Substitutions in an antibody Fv modeled against a Mycolicibacter DUF2293 protein

The target was a DUF2293 domain-containing protein from Mycolicibacter, possibly a single domain of the full protein. The site consisted of strands and neighboring loops, with a mix of aromatic, aliphatic and charged side chains.

Target sequence: MNRPSDLVVIAALKEWACTSCSGTGDLLIMDDAGPLCLHCADLGHLEFLPSGDAAMTRRAKKASRLSAVVVRWSRSRKRYERQGILVEPQAIEYAERECLSDAEVRERRRERDATRRADEDQRFIAEFADAIRVQFPGCPADRAFEPDAVRLAVVASIRHTDTDYDELLMSGVDRETARYRIFDRVEAVLDSWRSPRHPA

Starting Fv: VH: EVQLQQSGADLVKPGASVKLSCTASGFDITLAFMHWVKQRPEQGLEWIGRILAQDGVAKYDPKFQGKATITTDTSSNTAYLQLSSLTSEDTAVYYCASQIDPLVLSEEYWGQGTSVTVSS VL: DIQMTQSPASLSASVGETVTITCRASGNINKYLAWYQQKQGKSPQLLVYSASNLEDGVPSRFSGSGSGTQYSLKINSLQPEDFGSYYCQHLYYTSSTFGGGTKLEIK

Predicted starting complex, target first:
């Protein structure tokens, strides 16, 4: 009796299109009809656990109901090389608790949260830049589309309008210290703006 | 150092079957598409079909449905072409070719060819 | 099923000349086209993939172009080693068709 093979997901280095939705992405699974994106392959809920610790990888795989091996083409070696696995998020957390110190677990959680938050920030900045172009059609396109420029302008506005930043400066607090003290308030206002506003 | 080594020439009788082999070295066929191509004497190339070794699913040109069967054995890193009910029209050189990166739609590496001669 | 019409079937040229071989597909193949060279008694060798990408080790005098249904292989400044047969191939994940071939002979 043969054991079923692992699902294999490819980290793409070349352009491709999903045979089901015509979309693309960083990861695909090869089907007999051609490549599928993770969403079309029902793998979109899985998260990446990089290779490294064999015990952690084994524990995460065992704790996940669905898993895949991630490979990437090596041009120099003419072969696919294992990069890690895709597993359910809770399986990663379980494996980390079994294998890592509490400090390492907290750091990895912060990294995952920061990545997800950065993706959400990019979506917000793009929507804001579109709103600017609608309201100010004469704005140079390269300036309106700059995500960093848009974010800097929004953050600067929040500092002066929605925090006590100006009061801190006037009281003699240096700019770096003042920005540190108001950081959580700036982030809270940005977070509240990521959701669509209700009229009125 | 990628190589595809094919089995030696065959002389076979009409109505018989033949099974050709293609052993890969320098890469693992598991994630590759392995292709078979026919060339009759003084004629062009005809695509027979291909197999994705990881799932064992083969696809064929309609002209070869029922004539050709493509299989793999990943443990020996070998692809096979079986031809059935041989006739004189099956006299040809048969090439295996590999699509090692499945996202590159081409047959980058070719075997040396296997001559099959069907005679009474 | 996609059919590939390759022309010319035979071509005579001198060393140093520039030649062009064409393939026409019966439908849009979205640049899923490769070119191969086959010398007498040898296996085919890949020259170009995805219509215009030159395979590693292939001299830069070879170039591919085209889109939709019309594709070409151009060989600038022919060398003695370039004589032989040339094939285009439409290849997709589930199917493939070769063109009829072009025999390039010395004039």
């Amino acid at each position: 009796m043969n054991r079923p093979s692992d699902l294999v997901v490819i980290a793409a280095l070349k352009e491709w299109a999903c045979t089901s939705c015509s979309g693309t992405g960083d990861l695909l699974i090869m089907d007999d009809a051609g490549p599928l994106c993770l969403h079309c392959a029902d793998l979109g809920h899985l998260e990446f656990l990089p290779s490294g610790d064999a015990a952690m990888t084994r524990r995460a795989k065992k704790a996940s109901r669905l898993s895949a091996v991630v490979v990437r083409w090596s041009r120099s070696r003419k072969r696919y090389e294992r990069q890690g696995i895709l597993v359910e998020p809770q399986a990663i957390e379980y494996a980390e608790r079994e294998c890592l110190s509490d400090a390492e677990v907290r750091e990895r959680r912060r990294e995952r949260d920061a990545t997800r938050r950065a993706d959400e920030d990019q979506r917000f900045i793009a929507e804001f830049a579109d709103a600017i172009r609608v309201q100010f059609p004469g704005c140079p396109a390269d300036r309106a589309f700059e995500p960093d420029a848009v974010r800097l302008a929004v953050v600067a506005s929040i500092r002066h309008t929605d925090t006590d930043y100006d009061e801190l400066l006037m009281s003699g607090v240096d700019r770096e210290t003042a920005r540190y003290r108001i950081f959580d308030r700036v982030e809270a206002v940005l977070d509240s703006w990521r959701s669509p506003r209700h009229p009125a | 150092e990628v190589q595809l080594q094919q089995s030696g020439a065959d002389l076979v009788k009409p109505g018989a079957s033949v099974k050709l082999s293609c052993t890969a070295s320098g890469f693992d066929i598991t994630l590759a598409f392995m292709h078979w191509v026919k060339q009759r004497p003084e004629q062009g190339l005809e695509w027979i079909g291909r197999i994705l070794a990881q799932d064992g699913v083969a696809k064929y040109d309609p002209k070869f449905q029922g004539k050709a069967t493509i299989t793999t054995d990943t443990s020996s890193n070998t692809a096979y072409l079986q031809l059935s009910s041989l006739t004189s029209e099956d006299t040809a050189v048969y090439y295996c070719a590999s699509q090692i990166d499945p996202l590159v739609l081409s047959e980058e590496y070719w075997g040396q060819g296997t001559s099959v001669t069907v005679s009474s | 099923d996609i059919q590939m019409t390759q022309s010319p079937a035979s071509l005579s040229a001198s060393v140093g000349e520039t030649v062009t071989i064409t393939c026409r597909a019966s439908g849009n193949i979205n640049k899923y086209l490769a070119w191969y060279q086959q010398k007498q008694g040898k296996s085919p060798q890949l020259l170009v993939y995805s219509a215009s990408n030159l395979e590693d080790g292939v001299p830069s005098r070879f170039s591919g172009s085209g889109s939709g249904t019309q594709y070409s292989l151009k060989i600038n400044s022919l060398q003695p080693e370039d004589f032989g047969s040339y094939y285009c191939q439409h290849l997709y994940y589930t199917s493939s068709t070769f063109g009829g071939g072009t025999k390039l002979e010395i004039k």

All structures and outcomes here were computed rather than measured, so read every effect on binding as a prediction. HC and LC mark the antibody's heavy and light chains, and residues without either prefix belong to the target. Numbering is sequential along each chain.

HC D101T, in CDR-H3, was computed to be unfavorable against the starting design, which remained the baseline (the best design so far). Aspartate had rested against W73 and hydrogen-bonded to Y80, whereas threonine kept only the packing. The HC E108 salt bridge to K78 also disappeared. New contacts from the HC I100 backbone to Y80 and from HC L103 to W16 apparently did not compensate.

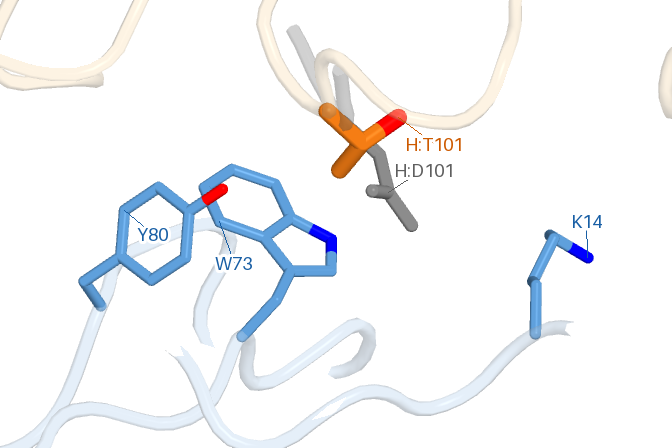
HC D101T near target K14, W73 and Y80, with the old side chain gray, the new one orange and target residues blue. Only one of the repeated predictions is pictured each time, with dashes for its possible hydrogen bonds; the discussion ignores those that don't recur across predictions.

LC D56P, in CDR-L2, gave a predicted loss and was dropped. Aspartate had formed a salt bridge with R75, while proline made no lasting contact, and HC D101 no longer packed against W73. Losing the charge pair was a plausible cause.

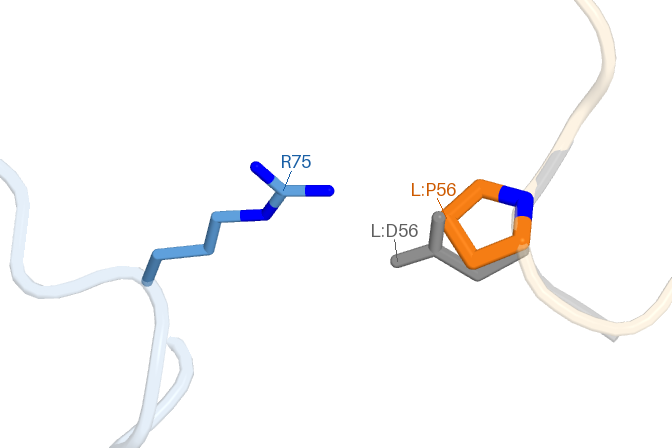
LC D56P near target R75, with the old binder overlaid on the new pose.

HC L31V with HC D101E ranked about level with the baseline and was not kept. In CDR-H1, valine preserved leucine's contacts with V8 and Y80. Glutamate still lay against W73 and hydrogen-bonded to it instead of Y80. This suggested that a carboxylate here could use either aromatic residue as a partner, although contacts gained elsewhere may have hidden a cost.

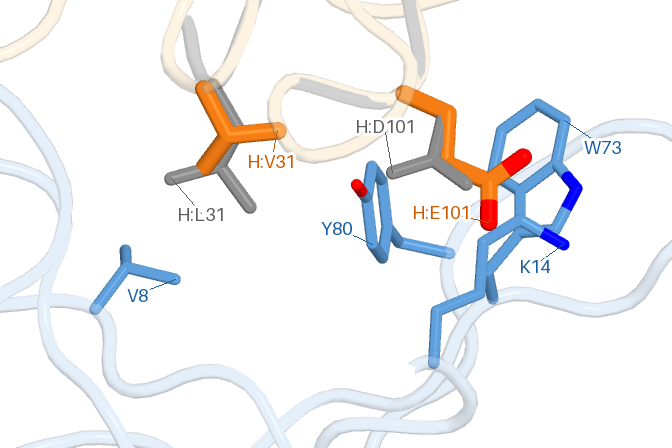
HC L31V and HC D101E near target V8, K14, W73 and Y80, with the old binder overlaid on the new pose.

With HC D101S and HC Y109V, predicted affinity decreased sharply. Serine only grazed Y80 and gave up the W73 packing. Valine, lacking tyrosine's reach and hydroxyl, lost the hydrogen bond to K78, and the HC E108 salt bridge to that lysine went too. Stripping polar contacts from both ends of CDR-H3 probably explained the size of the drop, but neither substitution could be blamed alone.

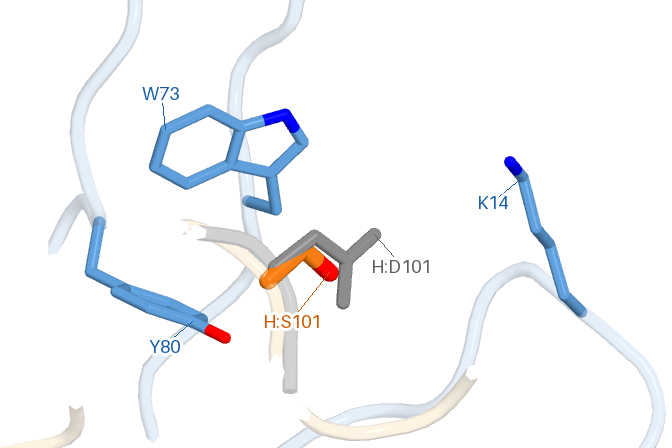
HC D101S with target K14, W73 and Y80.

HC L52F plus HC D55T, both in CDR-H2, produced a predicted gain and became the baseline. Leucine had only skimmed M30 and D31, while the broader phenylalanine ring lay against M30, D31 and D32. Threonine, like the aspartate before it, hardly touched D32. Better coverage of this loop, less repulsion between acidic side chains, or both could have helped. Elsewhere, HC L103 gained W16, HC E108 switched from K78 to R75, and HC Q54 lost its hydrogen bond to the M30 backbone.

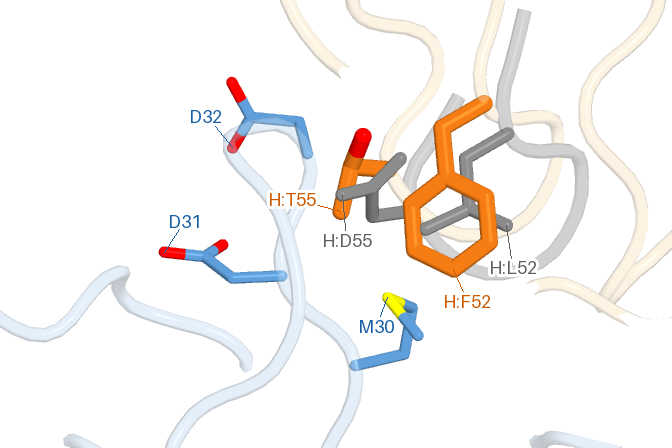
HC L52F and HC D55T beside target M30, D31 and D32.

HC F33W with HC P102A was predicted to be harmless but no improvement, so the baseline stood. Tryptophan retained phenylalanine's M30 contact and extended to D32. Alanine gave up proline's packing on M30 but made a backbone hydrogen bond to Y80. The recently gained contacts with W16 and R75 were lost, so gains and losses may have canceled.

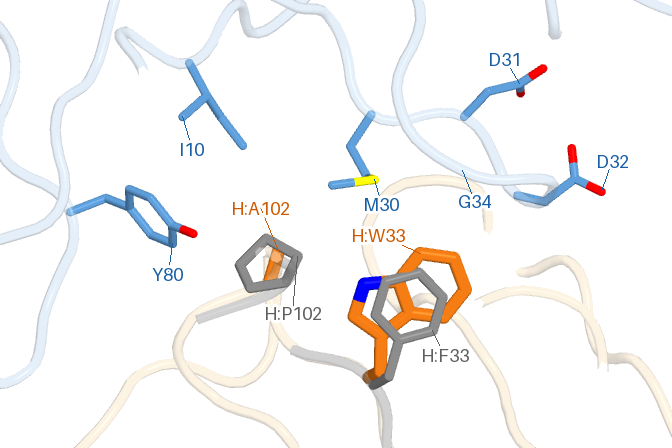
HC F33W and HC P102A among target I10, M30, D32 and Y80.

The variant combining HC G26V and HC Q54Y ranked better, and both substitutions were carried forward. HC position 26 stayed at the fringe of K78 as either glycine or valine. The visible change was at HC position 54, where glutamine had only brushed V8 and M30. Tyrosine packed against V8 and hydrogen-bonded to the backbone of D6 and V8. A rigid ring tipped with a hydroxyl suits exposed backbone beside a hydrophobic side chain, although this pair alone could not assign the credit.

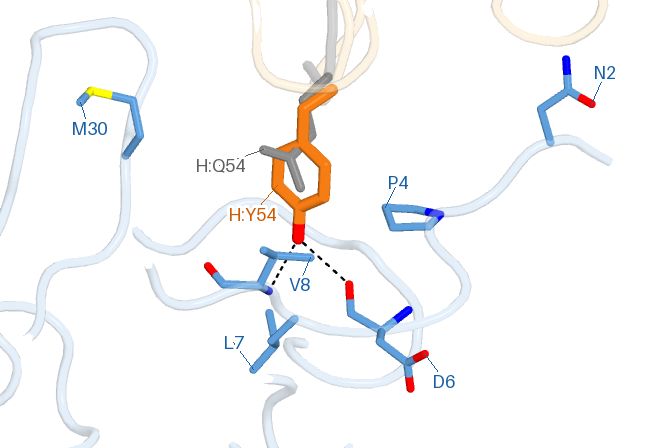
HC Q54Y near target D6, L7, V8 and M30.

HC Y54F together with LC Y93L was computed to be strongly unfavorable. In the baseline, HC Y54 had bonded to the target backbone, and LC Y93 in CDR-L3 had covered M30, A33, G34 and P35. The variant could not be placed reliably on the target, so its contacts were unknown. Removing a hydroxyl at one position and an aromatic ring at the other might each have mattered.

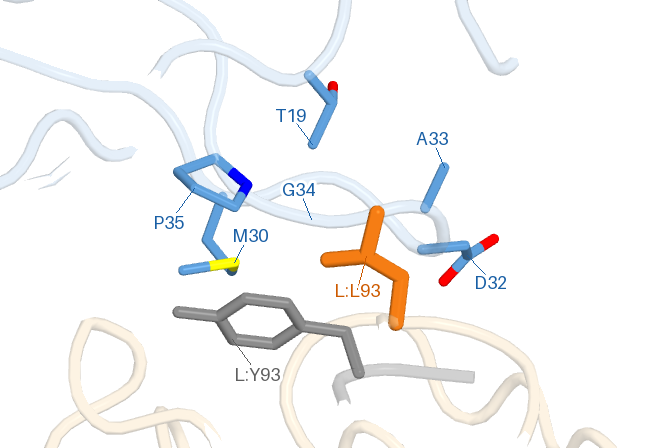
LC Y93L with target M30, A33, G34 and P35.

Predicted affinity decreased with HC F33Y and HC Y109H. Tyrosine packed on M30 as phenylalanine had, gaining no bond through its hydroxyl, while the shorter histidine lost the hydrogen bond to K78. That loss was a reasonable suspect, but contacts from HC F52 to D31 and HC L103 to K14 also vanished.

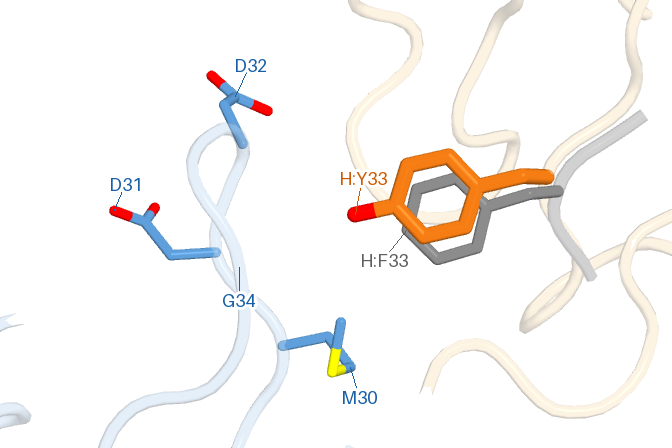
HC F33Y beside target M30, D31, D32 and G34.

HC Y54Q, a reversion on its own, was predicted to be harmful. Glutamine made only glancing contact with D6 and V8, in place of tyrosine's packing and backbone hydrogen bonds. Because HC V26 remained, this variant isolated a contribution from the tyrosine, which stayed in the baseline.

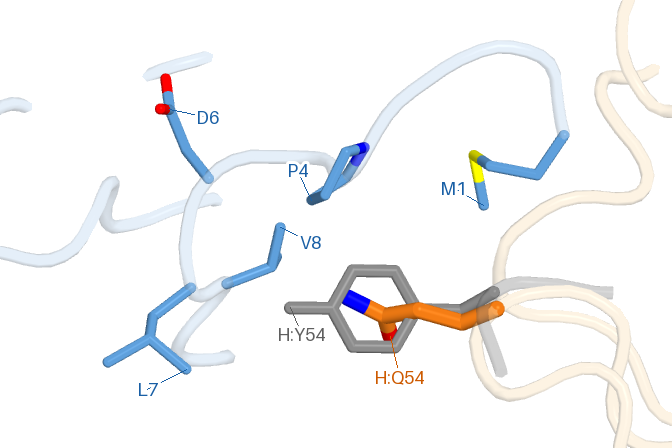
HC Y54Q near target P4, D6, L7 and V8.

HC Y54L with LC Y92S ranked worse. Leucine kept the V8 packing, but its side chain could not hydrogen-bond. Serine lost the light touch that LC Y92 had on T19 and A33, and LC T94 also came away from A33. Hydrophobic contact alone seemed insufficient at HC position 54, though the LC substitution may have shared the cost.

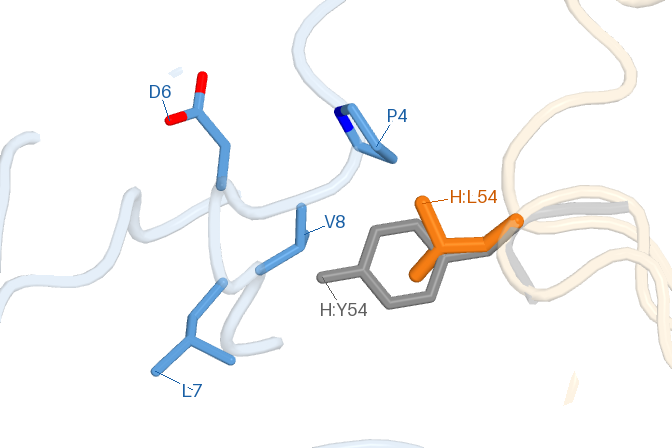
HC Y54L near target P4, D6, L7 and V8.

Pairing HC Y54N with HC V104L led to a predicted loss. Asparagine was polar but apparently too short to reach tyrosine's partners, D6 and V8, and merely brushed M30. Valine had packed against K14, while the larger leucine only grazed K14 and R75. The baseline's salt bridge between HC D101 and K14 also broke.

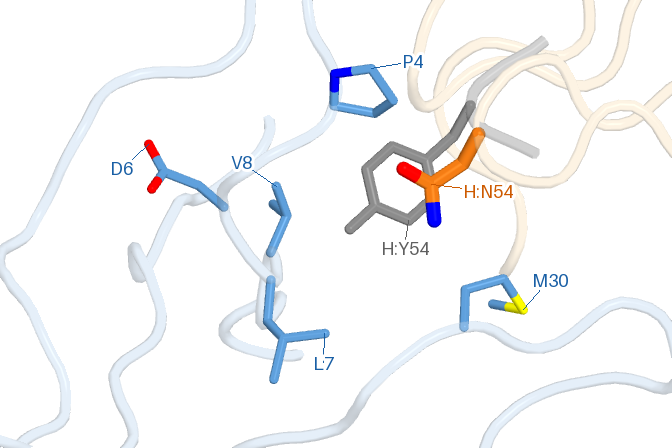
HC Y54N with target D6, L7, V8 and M30.

HC R50Y and HC V57L were computed to be unfavorable together. Arginine had hydrogen-bonded to the D32 backbone and valine had packed against that residue, but both replacements were left barely in contact. HC T55 also lost the hydrogen bond and packing it had by then developed with D32. The fit around this aspartate seemed to have loosened, despite a new bond from HC K59 to its backbone.

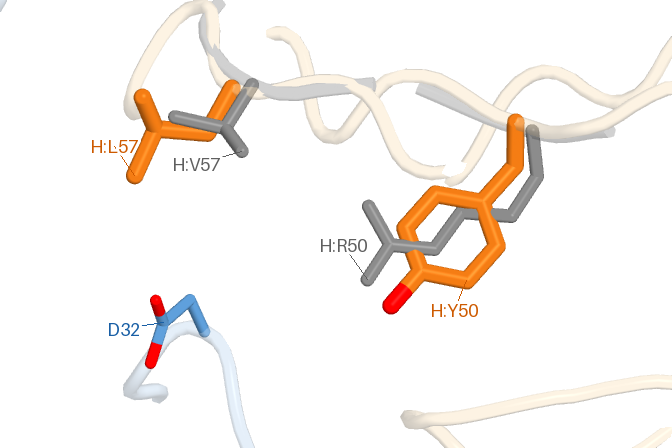
HC R50Y and HC V57L around target D32.

LC S96A left predicted affinity essentially unchanged and was not adopted. Neither serine nor alanine made a persistent target contact from this CDR-L3 position, consistent with the hydroxyl being dispensable.

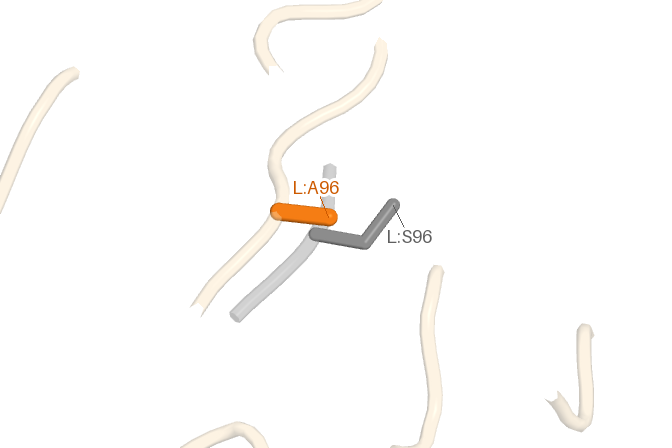
LC S96A, with no target residue close enough to draw.

HC P102L was predicted to be helpful and entered the baseline. Proline had packed only on M30, whereas leucine reached I10, M30 and Y80 and made a backbone hydrogen bond to Y80. Next door, HC D101 gained hydrogen bonds to W73 and Y80, although some packing on D31, A33 and P35 was lost elsewhere. Replacing proline frees a backbone NH, but alanine had also bonded to Y80 without a net gain in its paired variant. Leucine's extra hydrophobic reach therefore probably mattered.

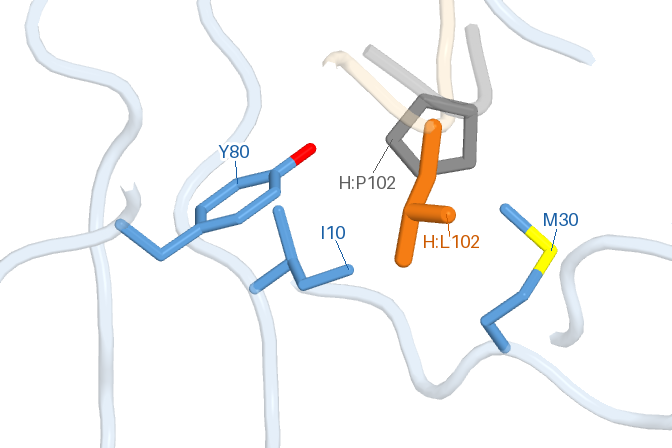
HC P102L among target I10, M30 and Y80.

HC E107L was computed to be neutral, and the baseline was retained. Although this position lay in CDR-H3, neither glutamate nor leucine engaged the target steadily, which probably explained why removing the charge made so little difference.

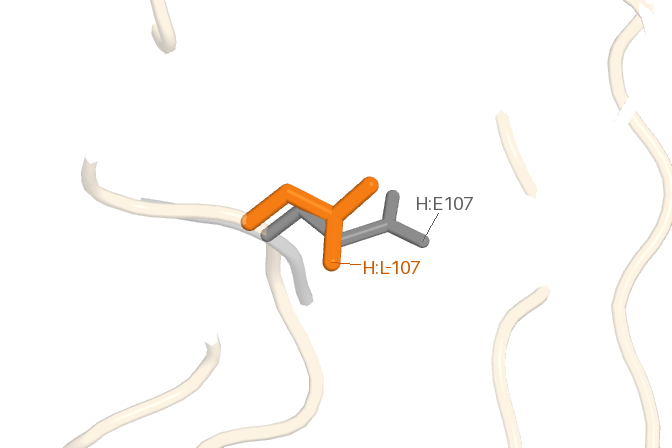
HC E107L, with no target residue near enough to show.

The best design overall carried HC G26V, HC L52F, HC Q54Y, HC D55T and HC P102L. It ranked far better than the start, and its interface was predicted with confidence.

Final Fv: VH: EVQLQQSGADLVKPGASVKLSCTASVFDITLAFMHWVKQRPEQGLEWIGRIFAYTGVAKYDPKFQGKATITTDTSSNTAYLQLSSLTSEDTAVYYCASQIDLLVLSEEYWGQGTSVTVSS VL: DIQMTQSPASLSASVGETVTITCRASGNINKYLAWYQQKQGKSPQLLVYSASNLEDGVPSRFSGSGSGTQYSLKINSLQPEDFGSYYCQHLYYTSSTFGGGTKLEIK

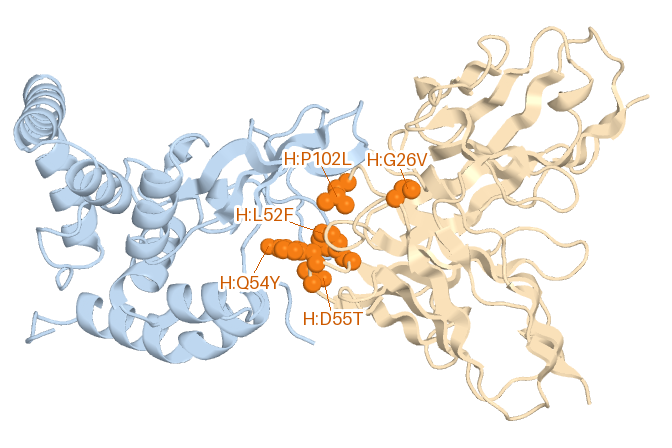
The whole final complex, with the target pale blue, the binder pale orange and side chains that differ from the start as orange spheres.

Taken together, the predictions favored an interface carried mainly by CDR-H2 and CDR-H3. The clearest preferences were tyrosine at HC position 54, packing on V8 while bonding to exposed backbone, and leucine at HC position 102, against I10, M30 and Y80. An acidic side chain at HC position 101 suited K14, W73 and Y80, with hydrophobic HC I100, HC L103 and HC V104 covering the nearby surface. Around M30, the models favored aromatic rings at HC F33, HC F52 and LC Y93, while HC R50, HC T55 and HC V57 held D32. Support for those positions came from contacts and paired substitutions, so it was less direct.

The predictions argued against small neutral side chains at HC position 101, replacing the ring or hydroxyl of HC Y54, and disturbing the residues around D32. Proline in place of LC D56 and both variants replacing HC Y109 also ranked worse, even though neither residue was among the final design's steady contacts. Substitutions at LC S96 and HC E107, which did not engage the target, offered no predicted benefit.